# Mutating a minibinder against a STAS/SEC14 domain-containing protein

The target is a STAS/SEC14 domain-containing protein from Paraglaciecola.

Target sequence: MIEHGSFELEITGNVLILRAFDSWNYQTASRWVEETKELASHLKSNPWLCICDLTQWELATPDIHYAVLDLNLWLDENNLRYLAIVHNSALQKAVLQKSHEVFRNVEVEYFSNLDEGYAWLESVSSSLDSKNSKASNHL

Starting binder: QNFFFFLFKLVRFFNFHTMERRFKKLLKKIDKEEAEKFEDVLVEVIEENDGDEEEFEERIREYAEENDLSEIFDLFMETV

Modelled complex:
């Protein structure tokens, strides 16, 4: 019933940005899945990128893993290509790596600070620019 | 129906999430060096186990004992 924890989602260019805060219950995770899919529907006709800032995220109740799995499968099938995970611990990273084993089309990289995550996304985005450069070539 | 598939997967992922949650609460009770050593134990167990549920806790205990972290393991198990 009552949500615990919070998140912020935004799009900048072709990058979807998640900032997650505190401990989540299932209602928060469920809303996150719904809102992520809604926002990503504006991006998914072309390859896109995502960065997840989990530095302030405490893991939530175990039942969120079905929401996490559902979203990860959807992302893999809806043109996400690069995912930067900014974690707060080796243990958090190890748990997330298990959940990310479902990805076949998404390259996932893990960072201990946000600046490195953004730098990586900038470095890989040039390979996506070849698909988007058709529109850019007229500018 | 899907209930049996969910039960198996729920137990597997429950263990991973429970361990991380307990560890984060444990951080408040131990010093940094102890925390780093115990985190390495947990990471190794996760990397070696693809959801073998009952052995998971026993493996953590065994590795903690090998590393002189038995008291830390006891605190870990008290954390919810």
């Amino acid at each position: 019933m009552i949500e615990h924890g919070s998140f912020e989602l935004e799009i900048t260019g072709n990058v979807l940005i998640l900032r997650a805060f505190d401990s989540w219950n299932y209602q928060t995770a469920s809303r996150w899945v719904e809102e992520t899919k809604e926002l990503a529907s504006h991006l998914k006709s072309n390859p896109w990128l995502c960065i997840c800032d989990l530095t302030q995220w405490e893991l939530a109740t175990p039942d969120i893993h079905y929401a996490v799995l559902d979203l990860n499968l959807w992302l893999d099938e809806n043109n996400l290509r690069y995912l930067a995970i900014v974690h707060n611990s080796a243990l958090q990273k190890a748990v997330l790596q298990k959940s990310h084993e479902v990805f076949r089309n998404v390259e996932v990289e893990y960072f201990s600070n946000l600046d490195e995550g953004y730098a990586w996304l900038e470095s890989v985005s040039s390979s996506l620019d070849s698909k988007n450069s058709k529109a850019s070539n007229h500018l | 129906q899907n209930f049996f598939f969910f039960l198996f997967k729920l137990v597997r992922f429950f263990n991973f999430h429970t361990m991380e949650r307990r560890f984060k609460k444990l951080l408040k009770k131990i010093d940094k060096e102890e925390a780093e050593k115990f985190e390495d134990v947990l990471v190794e167990v996760i990397e070696e186990n693809d959801g073998d549920e009952e052995e998971f806790e026993e493996r953590i205990r065994e590795y903690a004992e090998e590393n002189d972290l038995s008291e830390i393991f006891d605190l870990f198990m008290e954390t919810v």

Every structure and binding outcome here is predicted by computation rather than measured.

## Mutant 1

The starting binder is the first template. Its E39, in helix 2, packs against target A90 and L91 and hydrogen-bonds to their backbone. Is E to I at position 39 neutral for predicted binding?

Result: No, it is predicted to be detrimental, and no reliable pose emerges. Isoleucine's side chain cannot hydrogen-bond, which probably removes an anchor.

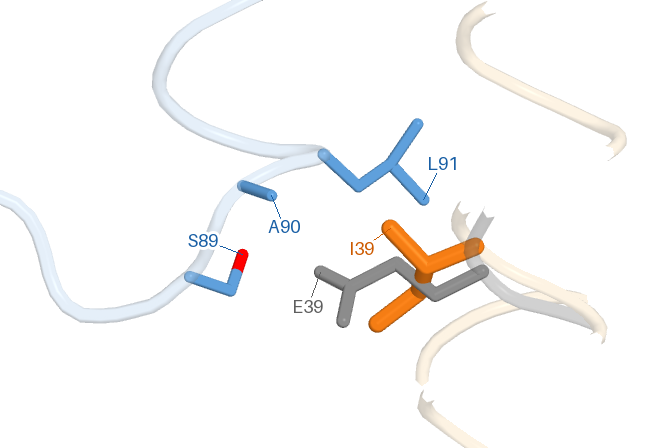
E to I at position 39 on the template's pose near target S89, A90 and L91, with the old side chain gray, the new orange and the target blue. The close-ups each come from a single predicted structure, whose polar contacts are dashed; some don't hold up in repeat predictions, and the text doesn't count them.

## Mutant 2

Binder loop residue N49 only grazes target K98. Explain whether N to E at position 49 gains or loses predicted affinity.

Result: It loses predicted affinity, and its placement is uncertain. An acid near lysine looks attractive, and the contacts do not explain the loss.

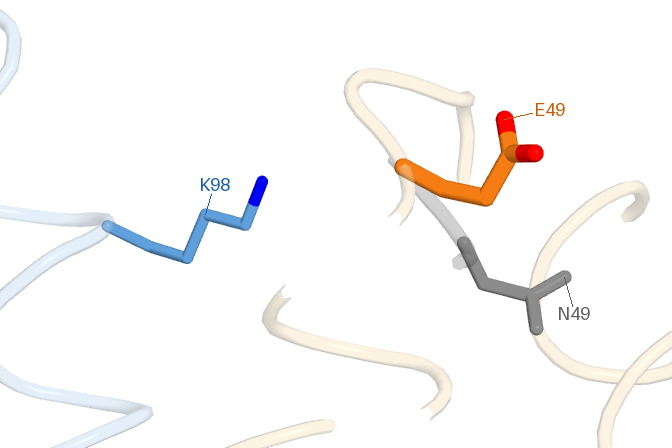
N to E at position 49, beside target K98.

## Mutant 3

Binder E20, in helix 1, rests against target L91. Would E to D at position 20 give a stronger or weaker predicted binder?

Result: Neither; the prediction is comparable, and the template stays. The pose changes and the shorter D20 makes no lasting contact, suggesting that glutamate contributes little here.

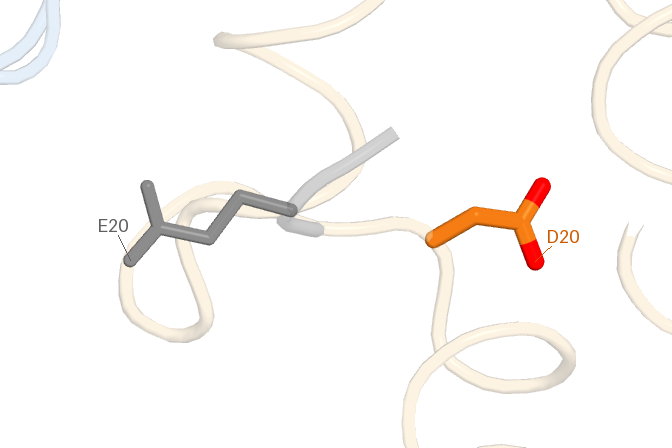
E to D at position 20, with the old binder laid onto the new pose.

## Mutant 4

Binder V43, in helix 2, packs against target A90, L91 and A94. Is V to Y at position 43 neutral for predicted binding?

Result: No, it is predicted to be highly detrimental. No dependable pose forms, probably because tyrosine is too large for this close approach between helices.

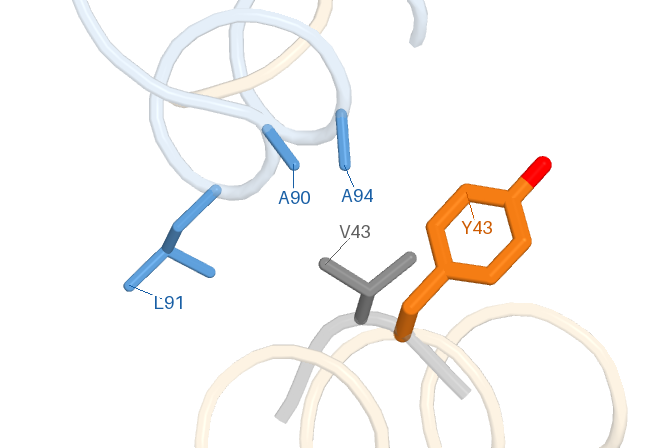
V to Y at position 43 on the template's pose, near target A90, L91 and A94.

## Mutant 5

Binder H17, in helix 1, touches target L59. Explain whether H to F at position 17 gains or loses predicted affinity.

Result: It gains predicted affinity and becomes the template. F17 packs against target P62, I64, H65 and V95, a mostly nonpolar pocket that likely prefers a hydrophobic ring to polar histidine.

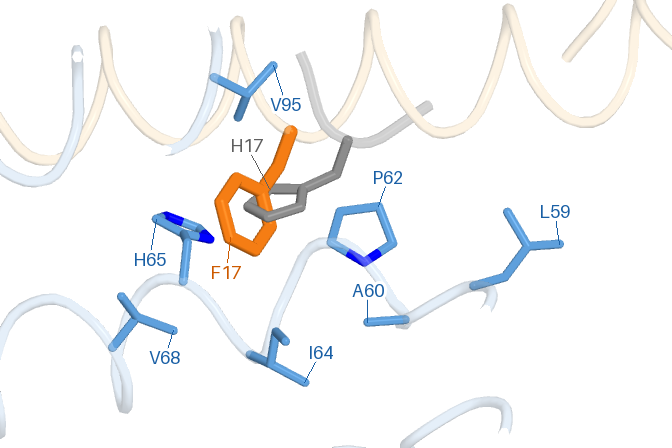
H to F at position 17, among target L59, P62, I64, H65 and V95.

## Mutant 6

Binder F17 sits among target P62, I64, H65 and V95, while binder E39 packs on target L91 and hydrogen-bonds to its backbone. Would F to Y at position 17 with E to A at position 39 strengthen or weaken predicted binding?

Result: The predicted binder is much weaker, with no trustworthy pose. Burying a hydroxyl and losing a hydrogen bond could each be responsible.

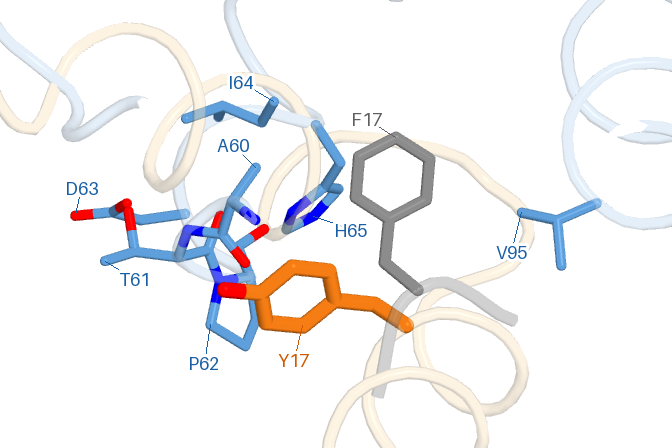
F to Y at position 17 on the template's pose, near target P62, I64, H65 and V95.

## Mutant 7

Binder F14, in helix 1, contacts target P62 and H65. Binder I46, in helix 2, contacts target A94 and K98, with a backbone hydrogen bond to K98. Are F to Y at position 14 and I to V at position 46 together neutral for predicted binding?

Result: No, the pair is predicted to be beneficial and enters the template. Both positions keep their contacts, while binder M19 gains target L91 and binder F17 loses target I64. The helices may settle slightly differently, but neither mutation can be credited alone.

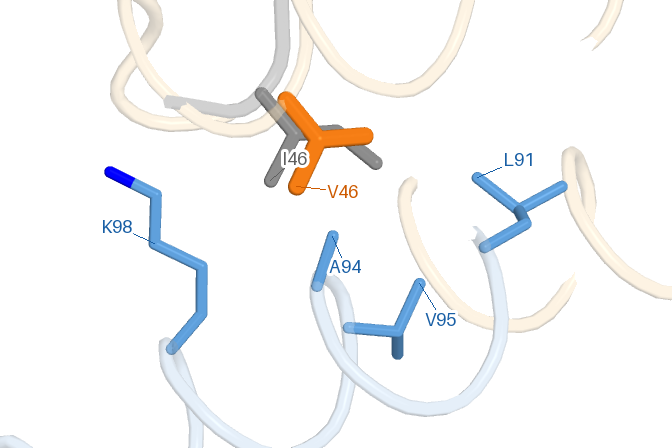
I to V at position 46, near target L91, A94, V95 and K98.

## Mutant 8

Binder L7 and R12, in helix 1, have no stable target contacts. Explain whether L to E at position 7 with R to Q at position 12 gains or loses predicted affinity.

Result: Neither; predicted affinity is conserved, and the template stays. Both new residues remain off the target, which probably explains the tolerance. Elsewhere, small changes include a salt bridge from binder K9 to target E101.

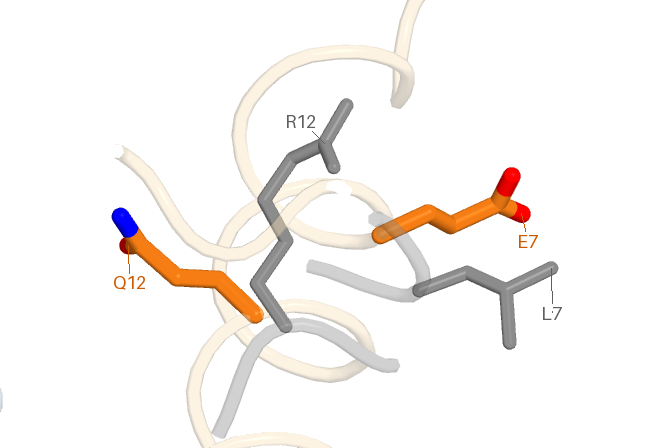
L to E at position 7 and R to Q at position 12.

## Mutant 9

Binder F13, in helix 1, packs on target H65, L69, K98 and S99; binder E48, in helix 2, has no steady partner. Would F to L at position 13 with E to Q at position 48 strengthen or weaken predicted binding?

Result: The predicted binder is stronger and becomes the template. L13 keeps all but target L69, and Q48 stays free. Binder K9 forms a salt bridge with target E101, and binder F17 regains target I64. Smaller leucine may let the helix seat better, though its effect is not isolated.

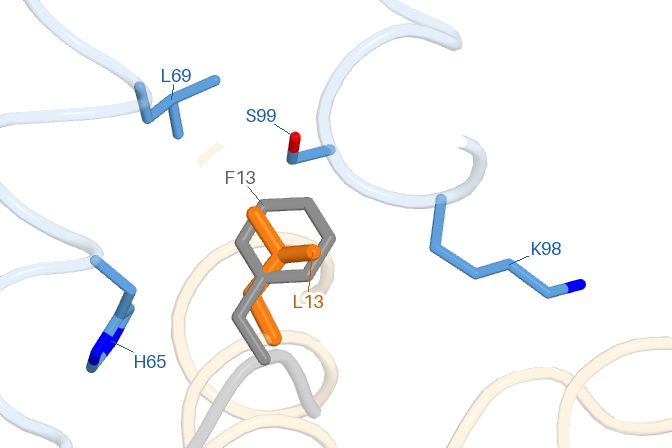
F to L at position 13, among target H65, L69, K98 and S99.

## Mutant 10

Binder V43 contacts target A90 and L91; binder V46 contacts target A94 and K98. Are V to N at position 43 and V to D at position 46 together neutral for predicted binding?

Result: No, they are predicted to be highly detrimental, leaving the pose unresolved. Polar groups would likely shed water against this nonpolar face without adequate compensation, even with target K98 nearby.

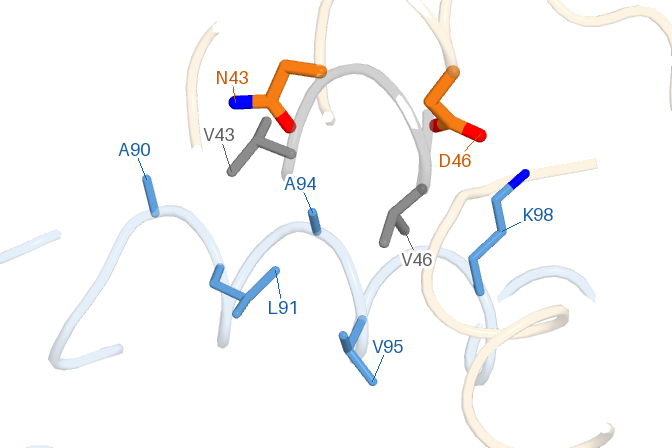
V to N at position 43 and V to D at position 46 on the template's pose, near target A90, L91, A94 and K98.

## Mutant 11

Binder E39 packs on target L91 and hydrogen-bonds to its backbone; binder E47, in helix 2, just brushes target K98. Explain whether E to M at position 39 with E to A at position 47 gains or loses predicted affinity.

Result: It loses predicted affinity heavily and cannot be placed reliably. Methionine, like isoleucine and alanine, cannot replace glutamate's hydrogen bond, a plausible common cause, although position 47 may contribute.

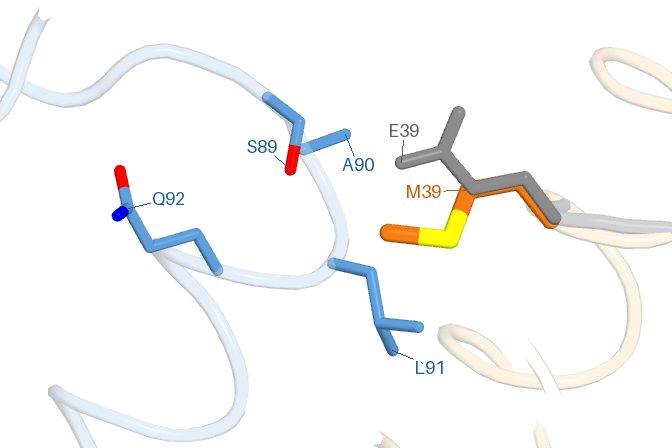
E to M at position 39 on the template's pose, near target S89, A90, L91 and Q92.

## Mutant 12

Binder F23 in helix 1 and L42 in helix 2 both press on target L91. Would F to W at position 23 with L to Q at position 42 strengthen or weaken predicted binding?

Result: The predicted binder is much weaker. Both new residues still touch target L91, but binder L13 loses target K98 and binder R21 loses a hydrogen bond to the target's A60 backbone. Added bulk or polarity may spoil the fit around the leucine.

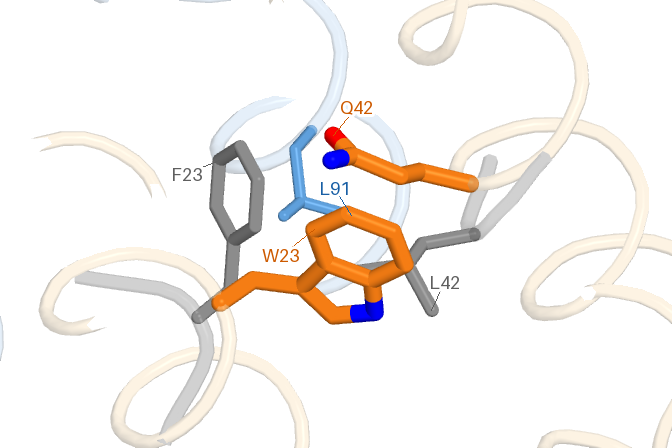
F to W at position 23 and L to Q at position 42, beside target L91.

## Mutant 13

Binder I60, in helix 3, has no persistent target contact. Is I to V at position 60 neutral for predicted binding?

Result: No, it is predicted to be beneficial and joins the template. V60 also stays off the target. Binder F6 gains target Y66, while binder L10 loses a backbone hydrogen bond to target H65 and binder L13 loses target K98. The effect seems indirect, and these contacts do not explain it.

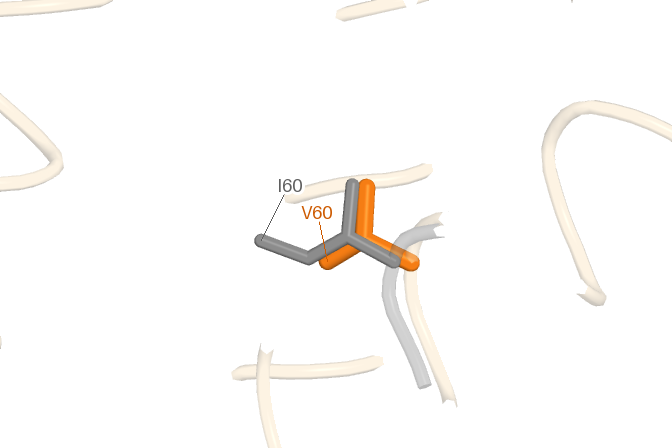
I to V at position 60.

## Mutant 14

Binder R21, in helix 1, lies against target L59, T61 and P62; binder loop residue T79 has no steady contact. Explain whether R to M at position 21 with T to F at position 79 gains or loses predicted affinity.

Result: It loses a great deal of predicted affinity. The pose changes, and neither new residue holds the target. Arginine may help orient helix 1, but position 79 could also matter.

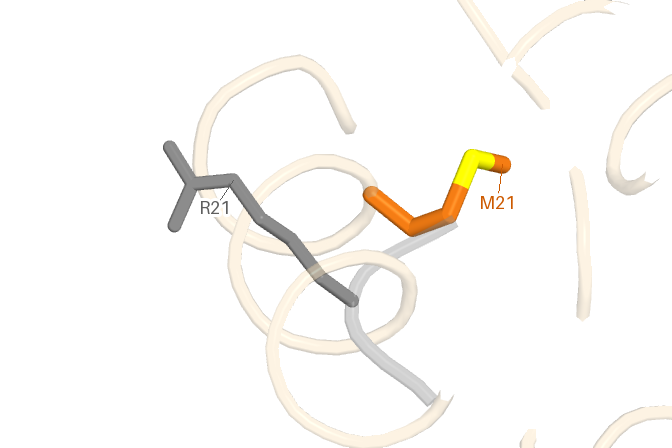
R to M at position 21, with the old binder laid onto the new pose.

## Mutant 15

Binder R12 has no lasting target contact, and binder E20 now touches target V95. Would R to Q at position 12 with E to M at position 20 strengthen or weaken predicted binding?

Result: The predicted binder is stronger and becomes the template. M20 packs against target L59, L91, Q92 and V95, while Q12 only skims target K98 and E101. Binder F5 and K9 gain contacts, and binder L13 and Y14 lose some. Flexible, nonpolar methionine suits this patch and is the likelier contributor, though it is never tested alone.

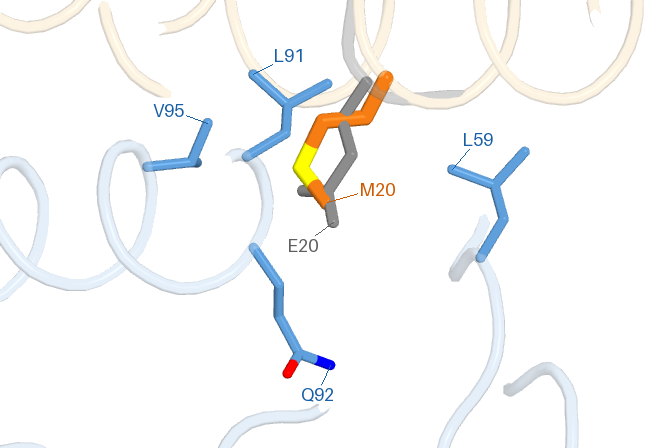
E to M at position 20, among target L59, L91, Q92 and V95.

## Mutant 16

Q1, at the binder's N-terminus, makes no stable target contact. Is Q to H at position 1 neutral for predicted binding?

Result: Yes, it is predicted to be neutral, and the template stays. H1 reaches target L73, but a contact from a presumably mobile chain end may be worth little.

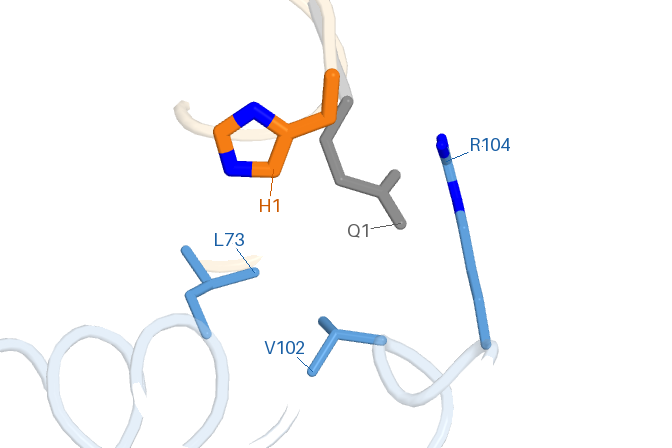
Q to H at position 1, near target L73, V102 and R104.

## Mutant 17

Binder L10, in helix 1, packs against target H65, Y66 and L69; binder R21 touches target P62. Explain whether L to V at position 10 with R to Y at position 21 gains or loses predicted affinity.

Result: It loses predicted affinity. V10 keeps only target Y66, while Y21 touches target T61 and P62. Valine seems too short to span its site, although losing arginine may also cost something.

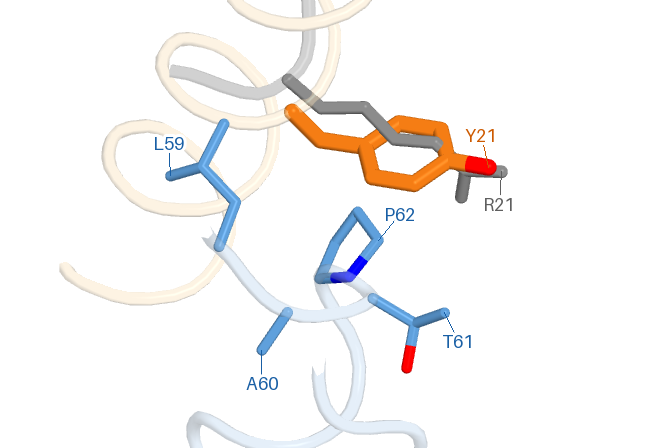
R to Y at position 21, near target L59, A60, T61 and P62.

## Mutant 18

Binder F23 contacts target L91, and binder V46 contacts target A94 and V95. Would F to Y at position 23 with V to L at position 46 strengthen or weaken predicted binding?

Result: The predicted binder is weaker. The packing partners persist, and L46 adds a backbone hydrogen bond to target K98, so the contacts do not account for the decline. Both mutations add bulk, which may strain the fit.

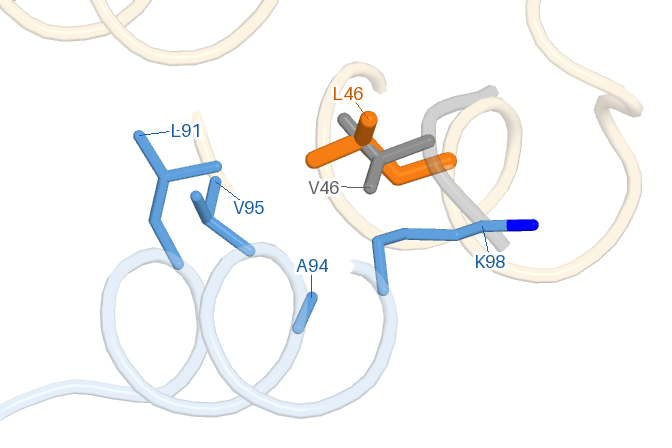
V to L at position 46, near target L91, A94, V95 and K98.

## Mutant 19

Binder R21 rests on target P62, and binder L42 on target L91. Are R to M at position 21 and L to T at position 42 together neutral for predicted binding?

Result: No, they are predicted to be highly detrimental, and no convincing pose appears. Small, polar threonine probably covers target L91 poorly, but methionine at binder position 21 also accompanies an earlier large loss, so either could be responsible.

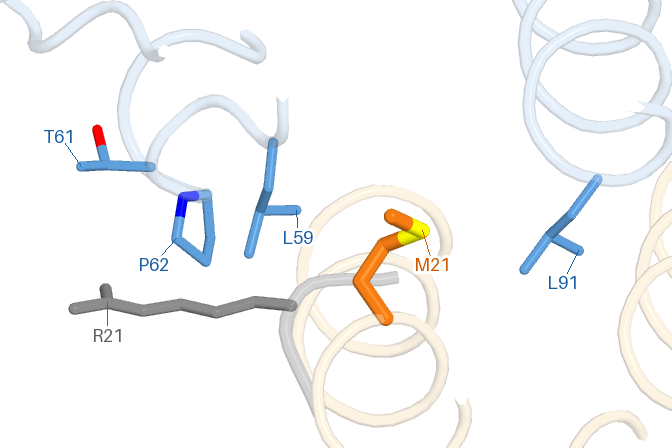
R to M at position 21 on the template's pose, near target L59, T61, P62 and L91.

## What this target wants from a binder

The best design is mutant 15, which also carries the mutations of mutants 5, 7, 9 and 13. It is predicted to bind far better than the starting binder, with a confidently modelled interface.

Final binder: QNFFFFLFKLVQLYNFFTMMRRFKKLLKKIDKEEAEKFEDVLVEVVEQNDGDEEEFEERVREYAEENDLSEIFDLFMETV

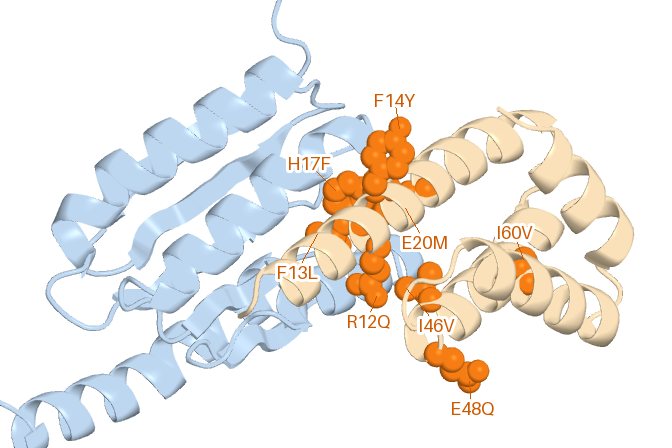
The final complex, with the target pale blue, the binder pale orange and side chains that differ from the start as orange spheres.

The predictions favor a largely nonpolar helix 1. Binder F17, the clearest single gain at the interface, fills the pocket of target P62, I64, H65, V68 and V95. Flexible M20 covers target L59, L91, Q92 and V95. Binder F6 and L10 lie over target Y66 and L69, with L13 against target S99 and Y14 against target P62 and H65.

Target L91 is the other focus, surrounded by binder M19, M20, F23, L42 and V43. Compact valines at binder positions 43 and 46 suit the alanine-bearing face of that target helix. The favored polar contacts are binder E39 to the target's L91 backbone and binder K9 to target E101.

The predictions argue against a nonpolar residue at binder position 39, a large ring at 43 and an acid at 49. On evidence from paired mutations only, they also discourage polar residues at 42, 43 and 46, shortening L10, replacing R21, and enlarging F17, F23 or V46.